# A nanobody interface on holo-[acyl-carrier-protein] synthase

The surface that this nanobody covered on holo-[acyl-carrier-protein] synthase from Actinomycetota consisted mostly of helices and the loops beside them. On one side, arginines lay among leucines and an alanine, placing positive charge next to nonpolar surface. On the other, a loop carrying a tryptophan ran near helical residues, some aromatic and some charged.

Target sequence: MSAIGLDLLEIDRLERALERRPRLAQRLFTDAERAYAASKARPAQHLAARFCAKEAVAKALRLQAWSWQDIEVVGGPDGARVVLRGGLAGLGADVDVSLTHSRGMAGAVALVR

Starting nanobody sequence: EVQLVESGGGLVQPGGSLRLSCAASGFTISSYAMSWVRQAPGKGLEWIGVIFAVGGLDYNPSLKSLVTISRDNSKNTLYLQMNSLRAEDTATYYCARGDSPLALDGIDGFDIWGQGTTVTVSS

Computed backbone of the complex, before any changes:
């Protein structure tokens, strides 16, 4: 059965949280996700979009509790995909995502095929 | 009236397990980041972990293997499962509501606290 998740986030909210808690990015994002964002002109936009993608995936799969490290966004905006790891690897779910960001907002949609 | 009420504390033997509950009233717990925090006698506050509004979990790395946070949204209740308890886990355990959906791993940023429930680990 197909299911959809959607999430939006003000980029400044995430950026301020990360500034106040220096290790938070390491807890919410994988090393690869942080490296991708760091390679971009405005890293906060890309981290916010990935945050939204993880939440959108969780909504689409109706997860009750999950680890931020277990939903990994791989690749860029036009070729992004989701890898489920750890406790989620056994779900066998096939989830498509689309990520976007614009000036002050980031968003993502997730579709379970 | 917004309230958090912890329960489930008590005396437990070393190696034992215990599940604490935090009943919320006056607000919906799935709309907030919800945390567990503890305070051992004579010590400062130690953050245990958080469940974010959409269900994402983050734990204090030093406690991650000993605890599990969950919630039952239909009962508006947060839980802390503790396993393999040791004497150093003796503390008062509090649940706390984050002041934003992005509430963090520090003590700062919690606007509602419960009264606490005491766990004593002793032979």
């Amino acid at each position: 059965m197909s299911a959809i998740g959607l999430d939006l986030l003000e980029i400044d909210r995430l950026e301020r949280a990360l500034e106040r808690r220096p290790r938070l990015a390491q807890r919410l994002f994988t090393d690869a996700e942080r490296a991708y964002a760091a390679s971009k002109a405005r890293p906060a936009q890309h981290l916010a979009a990935r945050f939204c993608a993880k939440e959108a995936v969780a909504k689409a799969l109706r997860l009750q509790a999950w680890s931020w490290q277990d939903i990994e966004v791989v690749g860029g905006p036009d070729g992004a995909r989701v890898v489920l790891r750890g406790g989620l690897a056994g779900l066998g779910a096939d989830v498509d995502v689309s990520l976007t960001h614009s000036r002050g907002m980031a968003g993502a949609v997730a579709l379970v095929r | 009236e917004v309230q958090l009420v912890e329960s489930g504390g008590g005396l437990v033997q070393p190696g034992g397990s215990l599940r604490l509950s935090c009943a919320a009233s006056g607000f919906t717990i799935s709309s907030y980041a919800m945390s567990w925090v503890r305070q051992a006698p004579g010590k400062g506050l130690e953050w245990i972990g958080v469940i974010f509004a959409v269900g994402g979990l983050d734990y204090n790395p030093s406690l991650k293997s000993l605890v599990t946070i969950s919630r039952d949204n239909s009962k508006n209740t947060l839980y802390l499962q503790m396993n393999s308890l040791r004497a150093e886990d003796t503390a008062t355990y509090y649940c706390a509501r984050g002041d934003s959906p992005l509430a963090l791993d520090g003590i700062d940023g919690f606007d509602i606290w419960g009264q606490g429930t005491t766990v004593t680990v002793s032979s």

None of these binders was made or assayed, so every structure and outcome is a prediction. Residues are numbered sequentially along each chain, without an antibody numbering scheme.

In the starting model, the binder's CDR2 lay along the target loop, where the backbones of V54, G55 and L57 hydrogen-bonded to target W66. Binder F52 rested against target L28 and W68, and binder D58 formed a salt bridge with target R27. In CDR3, L102 and L104 covered the arginine-rich side, while D105 paired with target R21 and R27.

Each candidate was ranked against the parent sequence, meaning the best design up to that point.

## The CDR3 loop

The first candidate, G98->D + A103->G, was favored by the calculation and became the parent sequence. Neither binder position held a steady contact with the target before or after, but their neighbors shifted. Binder L104 gained packing against target L14, binder L102 left target R13 and F51, and binder D105 lost its salt bridge to target R21.

Moving a glycine changes where a loop can bend, so CDR3 may have settled into a different shape. Because the mutations came together, neither could be credited alone.

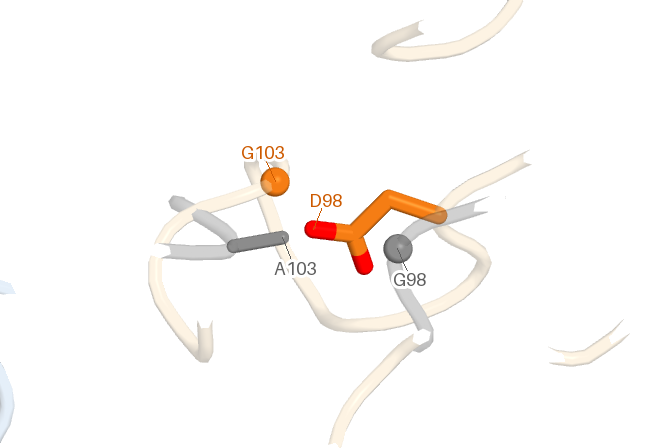
Binder mutations G98->D + A103->G, with no target residue near enough to draw; close-ups show old side chains in gray, new ones in orange and target residues in blue. Here and below, any dashes link polar atoms that lie close in one sampled model; some don't hold up in repeat predictions, and the text doesn't count them.

## CDR2 along the target's loop and helices

Y59->W was disfavored by the calculation. The binder's tyrosine had only grazed target R27, and tryptophan did the same. The larger ring added no packing against the target, and the contacts did not explain why it ranked lower.

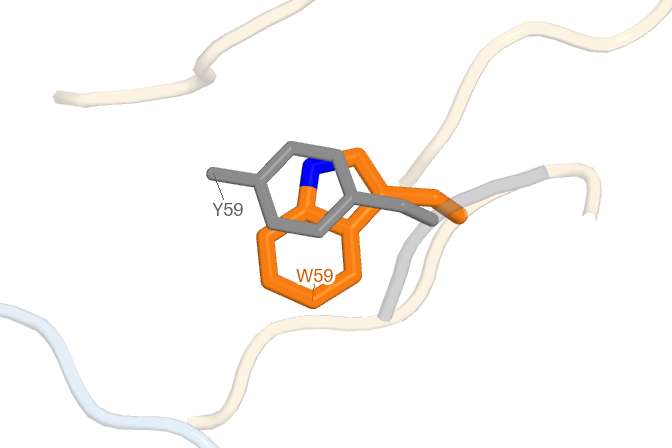
Binder mutation Y59->W, with no target residue close enough to be shown.

The calculation strongly disfavored L57->A. In the parent sequence, this leucine lay against target A65 and W66 while its backbone hydrogen-bonded to that of W66. With alanine, the binder could not be placed reliably on the target. Alanine can make the same backbone bond, so the result suggested that leucine's nonpolar bulk helped hold this stretch of CDR2 against the loop.

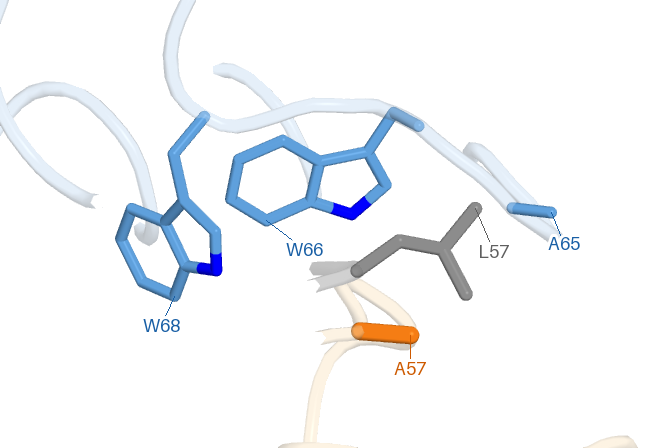
Binder mutation L57->A beside target A65, W66 and W68.

D58->E was also disfavored by a wide margin. The binder's aspartate had packed against target R27 and formed a salt bridge with it. Glutamate kept both interactions and added a salt bridge to target R21. Elsewhere, however, binder L57 lost its packing on target W66, and the backbone of binder L104 lost a hydrogen bond that it made to target R21 in the parent sequence.

Glutamate carries the same charge on a side chain one methylene longer. That extra reach may have disturbed the fit of both binder loops, at a cost that an added salt bridge did not repay.

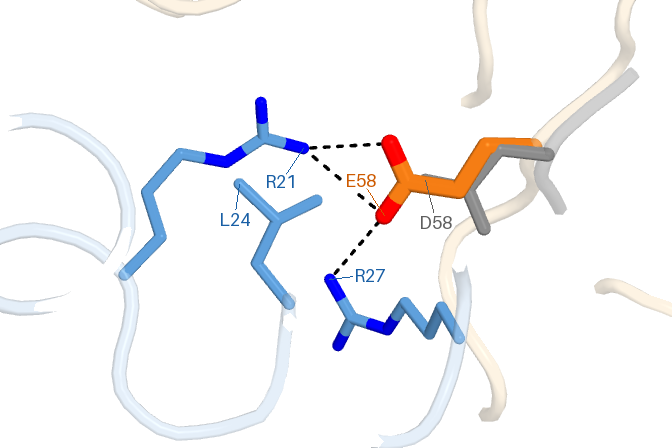
Binder mutation D58->E with target R21, L24 and R27.

With V54->A, the calculation was essentially indifferent, and the parent sequence kept its valine. Like valine, alanine packed against target E55 and K59 and made a backbone hydrogen bond to target W66. Charged side chains have aliphatic stems on which a small nonpolar group can rest, and a methyl group was apparently enough here.

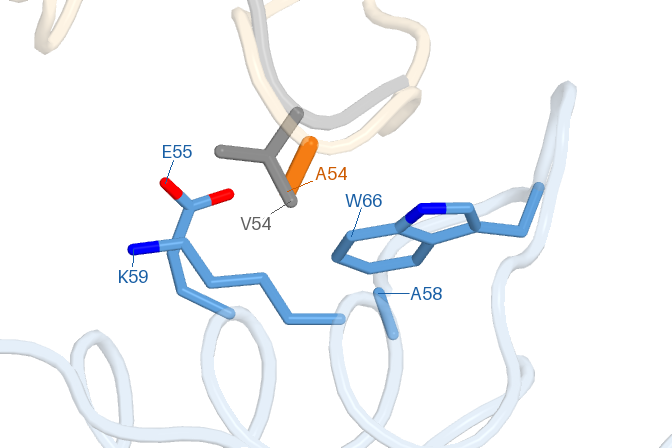
Binder mutation V54->A among target E55, A58, K59 and W66.

The candidate carrying D58->G was strongly disfavored. Glycine removed the side chain that had lain against target R27 and paired with its charge, and no dependable model of the complex emerged. It may also have loosened the CDR2 backbone. Taken with the glutamate result, this suggested that the position needed both a negative charge and the short reach of aspartate.

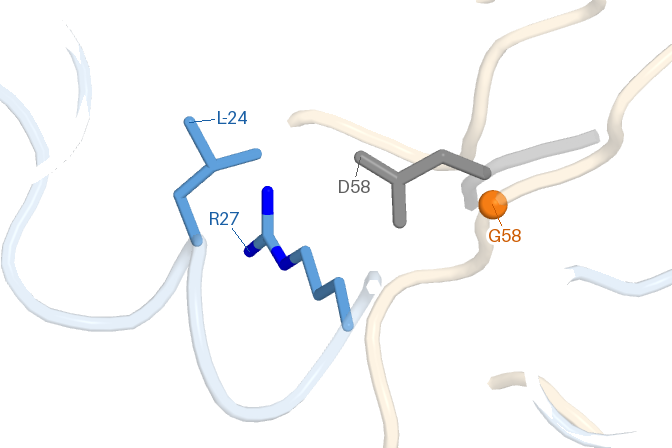
Binder mutation D58->G near target L24 and R27.

G55->I was heavily disfavored by the calculation. The binder's glycine had shared a backbone hydrogen bond with target W66, whereas the isoleucine candidate had no trustworthy placement. Glycine allows a close approach between chains and adopts backbone angles that are difficult for a beta-branched residue. Either property could have mattered beside this loop.

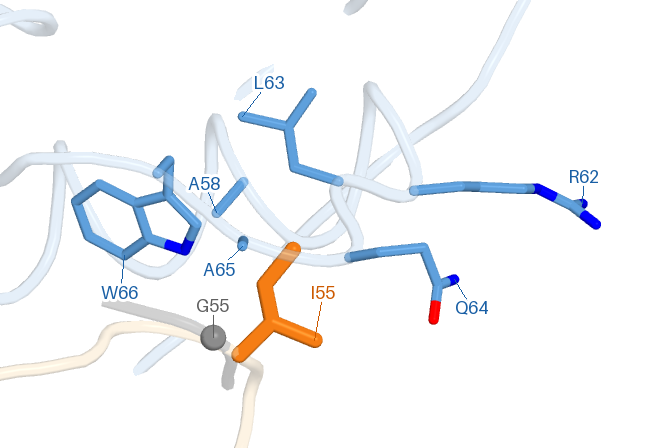
Binder mutation G55->I with target A58, R62, L63, Q64, A65 and W66.

Next came L57->N, which the calculation strongly disfavored. Where leucine had covered target A65 and W66 and bonded to the W66 backbone, asparagine left the binder's position uncertain. Asparagine is branched much like leucine but ends in a polar amide. Since neither it nor alanine could stand in, the site appeared to need nonpolar character as well as size.

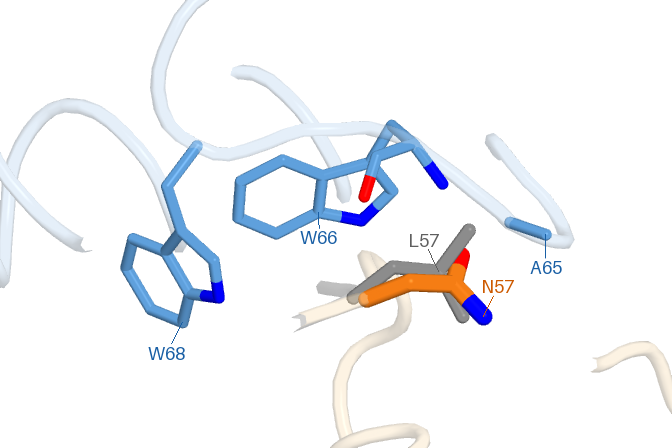
Binder mutation L57->N, laid onto the earlier design's pose, with target A65, W66 and W68.

G55->Y was disfavored by the calculation. The binder's new ring packed against target L63 and Q64, but the backbone hydrogen bond from this position to target W66 disappeared. So did the bond between the backbone of binder L104 and target R21. The added side-chain contact apparently did not make up for the fit that glycine had allowed.

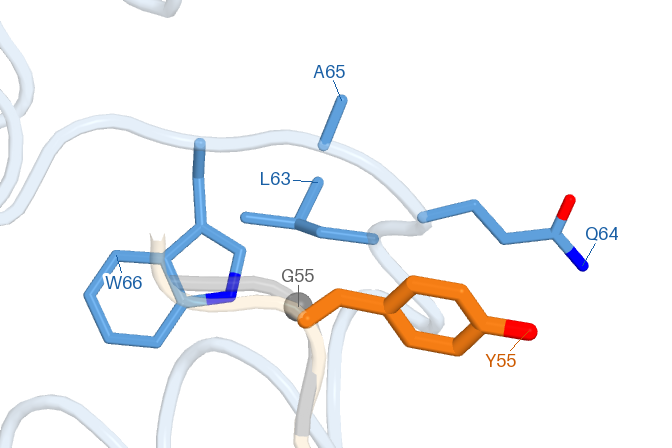
Binder mutation G55->Y beside target L63, Q64, A65 and W66.

At the same position, G55->M was strongly disfavored. Methionine kept the backbone bond to target W66 and added packing on target Q64, but binder L57 no longer packed on W66, and binder framework residue P61 lost contact with target R27.

Methionine thus kept a bond that tyrosine lost and still fared worse, so that bond alone did not explain the order. All three replacements fitted a broader inference, that a large side chain at binder position 55 disturbed how the nanobody sat.

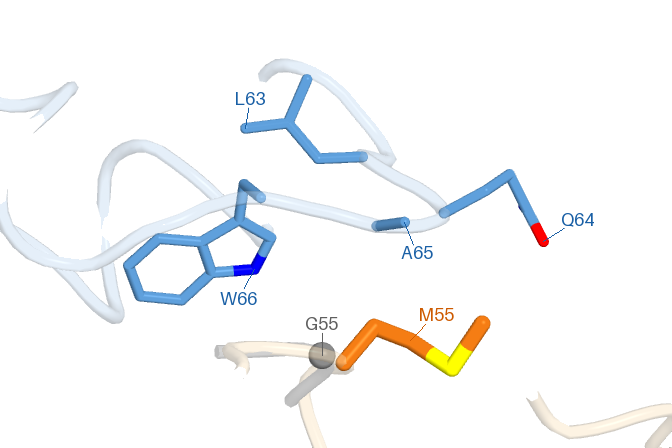
Binder mutation G55->M beside target L63, Q64, A65 and W66.

## CDR3 near target R13

The calculation favored P101->Q, and this mutation joined D98 and G103 in the parent sequence. Neither proline nor glutamine made a steady contact with the target, so the contacts offered no explanation. Proline restricts backbone rotation and lacks an amide hydrogen, and replacing it may have let CDR3 take a more suitable shape.

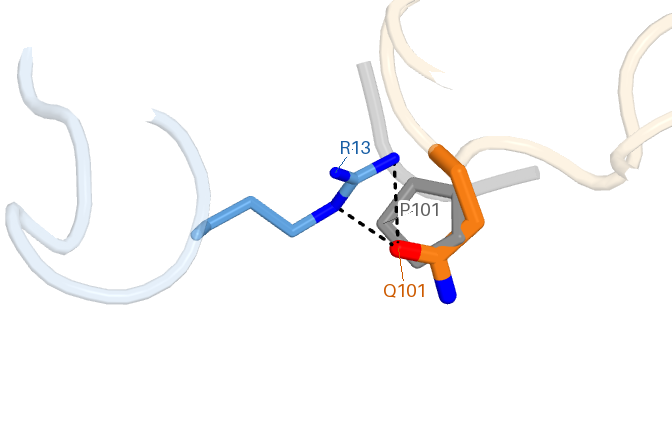
Binder mutation P101->Q with target R13.

## CDR2 beside target W66 and W68

V54->H + G56->S was strongly disfavored by the calculation. In the current parent sequence, binder V54 nestled against target E55, A58 and K59 and made its backbone bond to target W66. Binder G56 only brushed target W66 and W68. The double mutant gave no reliable complex. Histidine may have been too bulky for the valine site, or serine may have crowded the glycine site, but this candidate could not separate the effects.

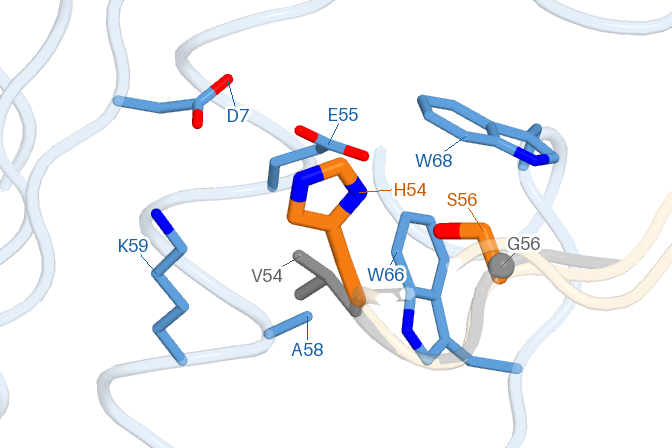
Binder mutations V54->H + G56->S, laid onto the earlier design's pose, with target D7, E55, A58, K59, W66 and W68.

Another pair, V54->N + G56->M, was likewise heavily disfavored. It put a polar amide where valine had met the target helix and a long side chain where glycine had skimmed the target's tryptophans. Again the binder's placement was too uncertain to assign new contacts, and neither mutation could be blamed individually.

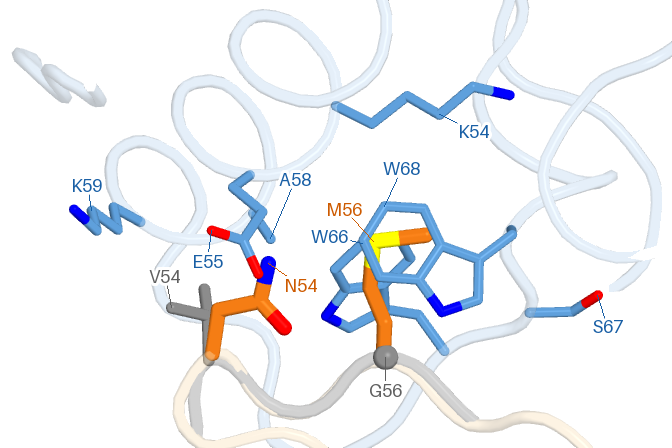
Binder mutations V54->N + G56->M, laid onto the earlier design's pose, with target K54, E55, A58, K59, W66, S67 and W68.

On its own, G56->F was strongly disfavored. Glycine's light contact with target W66 and W68 gave way to a complex that could not be modelled with confidence. Phenylalanine can pack well against tryptophan, but here there may have been no room for it, or the backbone may have required glycine. A change at binder position 56 was therefore enough to cause a large penalty, although this did not establish what serine or methionine had contributed in the pairs.

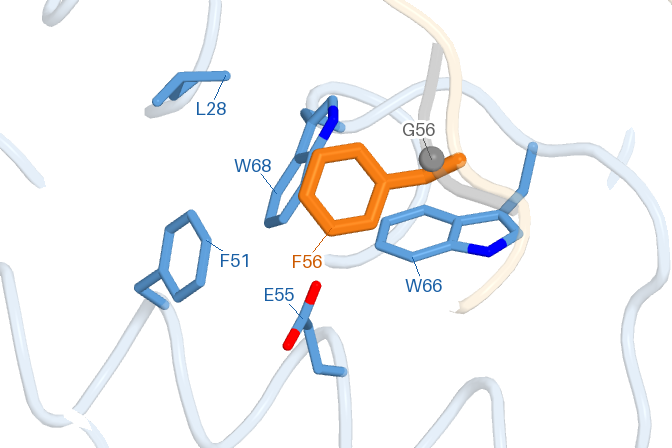
Binder mutation G56->F, laid onto the earlier design's pose, with target L28, F51, E55, W66 and W68.

## The middle and base of CDR3

G103->P was disfavored by the calculation. The binder's glycine had been in marginal contact with target R21, and proline made no steady contact. Nearby, binder Q101 gained hydrogen bonds to target D7 and the backbone of target L8, along with packing on target F51. In exchange, binder L104 lost its packing on target L14 and its backbone bond to target R21, and binder P61 came away from target R27.

The rigid proline probably redirected the loop, and the contacts it gained seemed to be worth less than the arrangement it gave up.

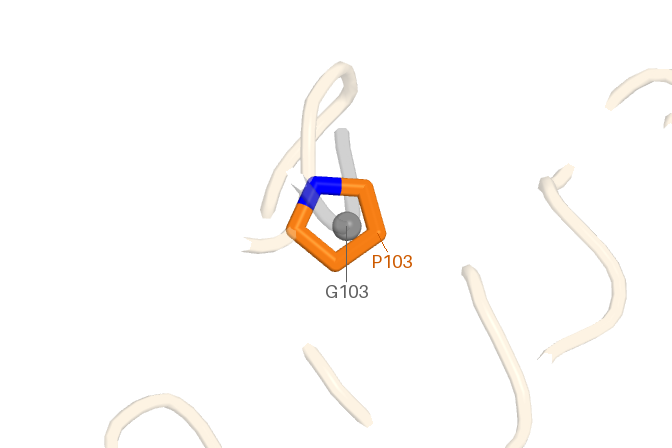
Binder mutation G103->P, with no target residue near enough to draw.

F110->L was favored by the calculation and was carried into the parent sequence. This binder residue, near the base of CDR3, had no steady contact with the target in either form. A smaller nonpolar side chain might have changed how the loop rested on the nanobody's own framework, but the interface contacts gave no evidence of the cause.

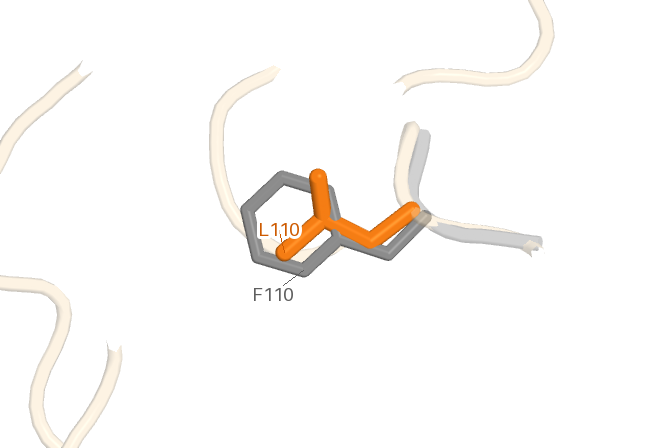
Binder mutation F110->L, with no target residue close enough to appear.

## The aromatic contact of CDR2

The calculation disfavored F52->Y. In the parent sequence, the binder's phenylalanine lay against target F51 and W68, and tyrosine kept the same partners, so no lost contact accounted for the result. One plausible reason was the added hydroxyl, since a polar group is costly to bury among aromatic rings unless it finds a hydrogen-bond partner.

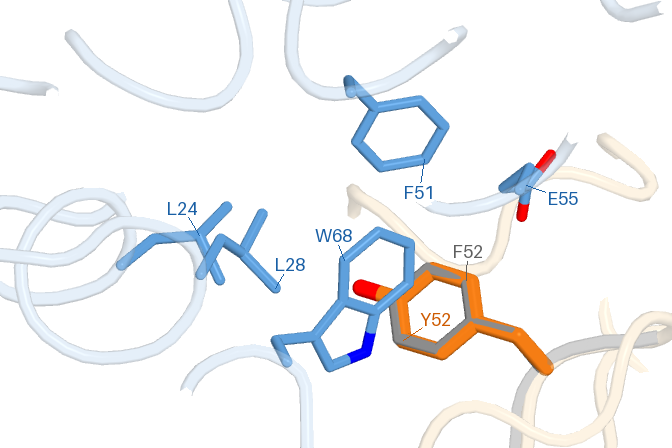
Binder mutation F52->Y among target L24, L28, F51, E55 and W68.

## The whole interface

The best design overall carried G98->D + P101->Q + A103->G + F110->L. The calculation strongly favored it over the starting sequence, and its interface was predicted with confidence.

Final nanobody sequence: EVQLVESGGGLVQPGGSLRLSCAASGFTISSYAMSWVRQAPGKGLEWIGVIFAVGGLDYNPSLKSLVTISRDNSKNTLYLQMNSLRAEDTATYYCARDDSQLGLDGIDGLDIWGQGTTVTVSS

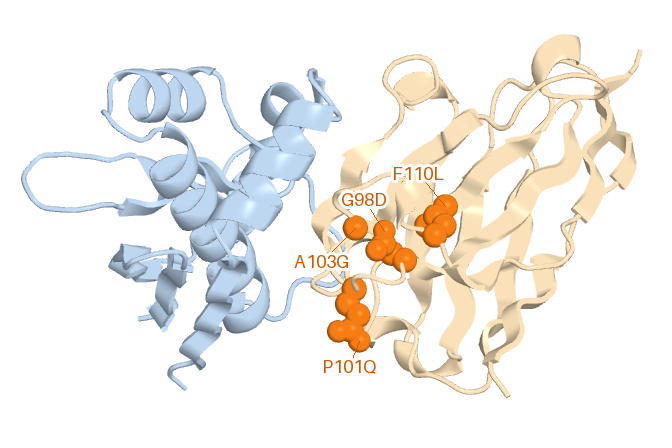
The whole final complex, with the target in pale blue, the binder in pale orange and the side chains that differ from the start as orange spheres.

All the retained mutations lay in CDR3, and none made a steady contact with the target in the final model. Their neighbors, however, had changed partners since the start. Binder S100 now hydrogen-bonded to target R13, on which binder L102 also packed. Binder L104 lay against target L14, A17 and F51, with its backbone bonded to target R21, and binder D105 formed salt bridges with target R13 and R20.

Against this target, the predictions favored a closely fitted CDR2 whose backbone hydrogen-bonded to target W66. On the binder, that meant phenylalanine at 52 against the target's aromatic rings, a small nonpolar valine or alanine at 54, and glycines at 55 and 56. It also meant leucine at 57 over target W66 and aspartate at 58 paired with target R27. In CDR3, the favored model placed leucines at 102 and 104 on the helical surface and an acid at 105 among the arginines, although these positions were never varied. Around them, the predictions preferred D98 together with G103, glutamine at 101 and leucine at 110.

The changes to avoid, according to the predictions, were large side chains at binder positions 55 and 56, a small or polar residue at 57, and a longer acid or no side chain at 58. Tyrosine at 52, tryptophan at 59 and proline at 103 carried smaller but clear penalties.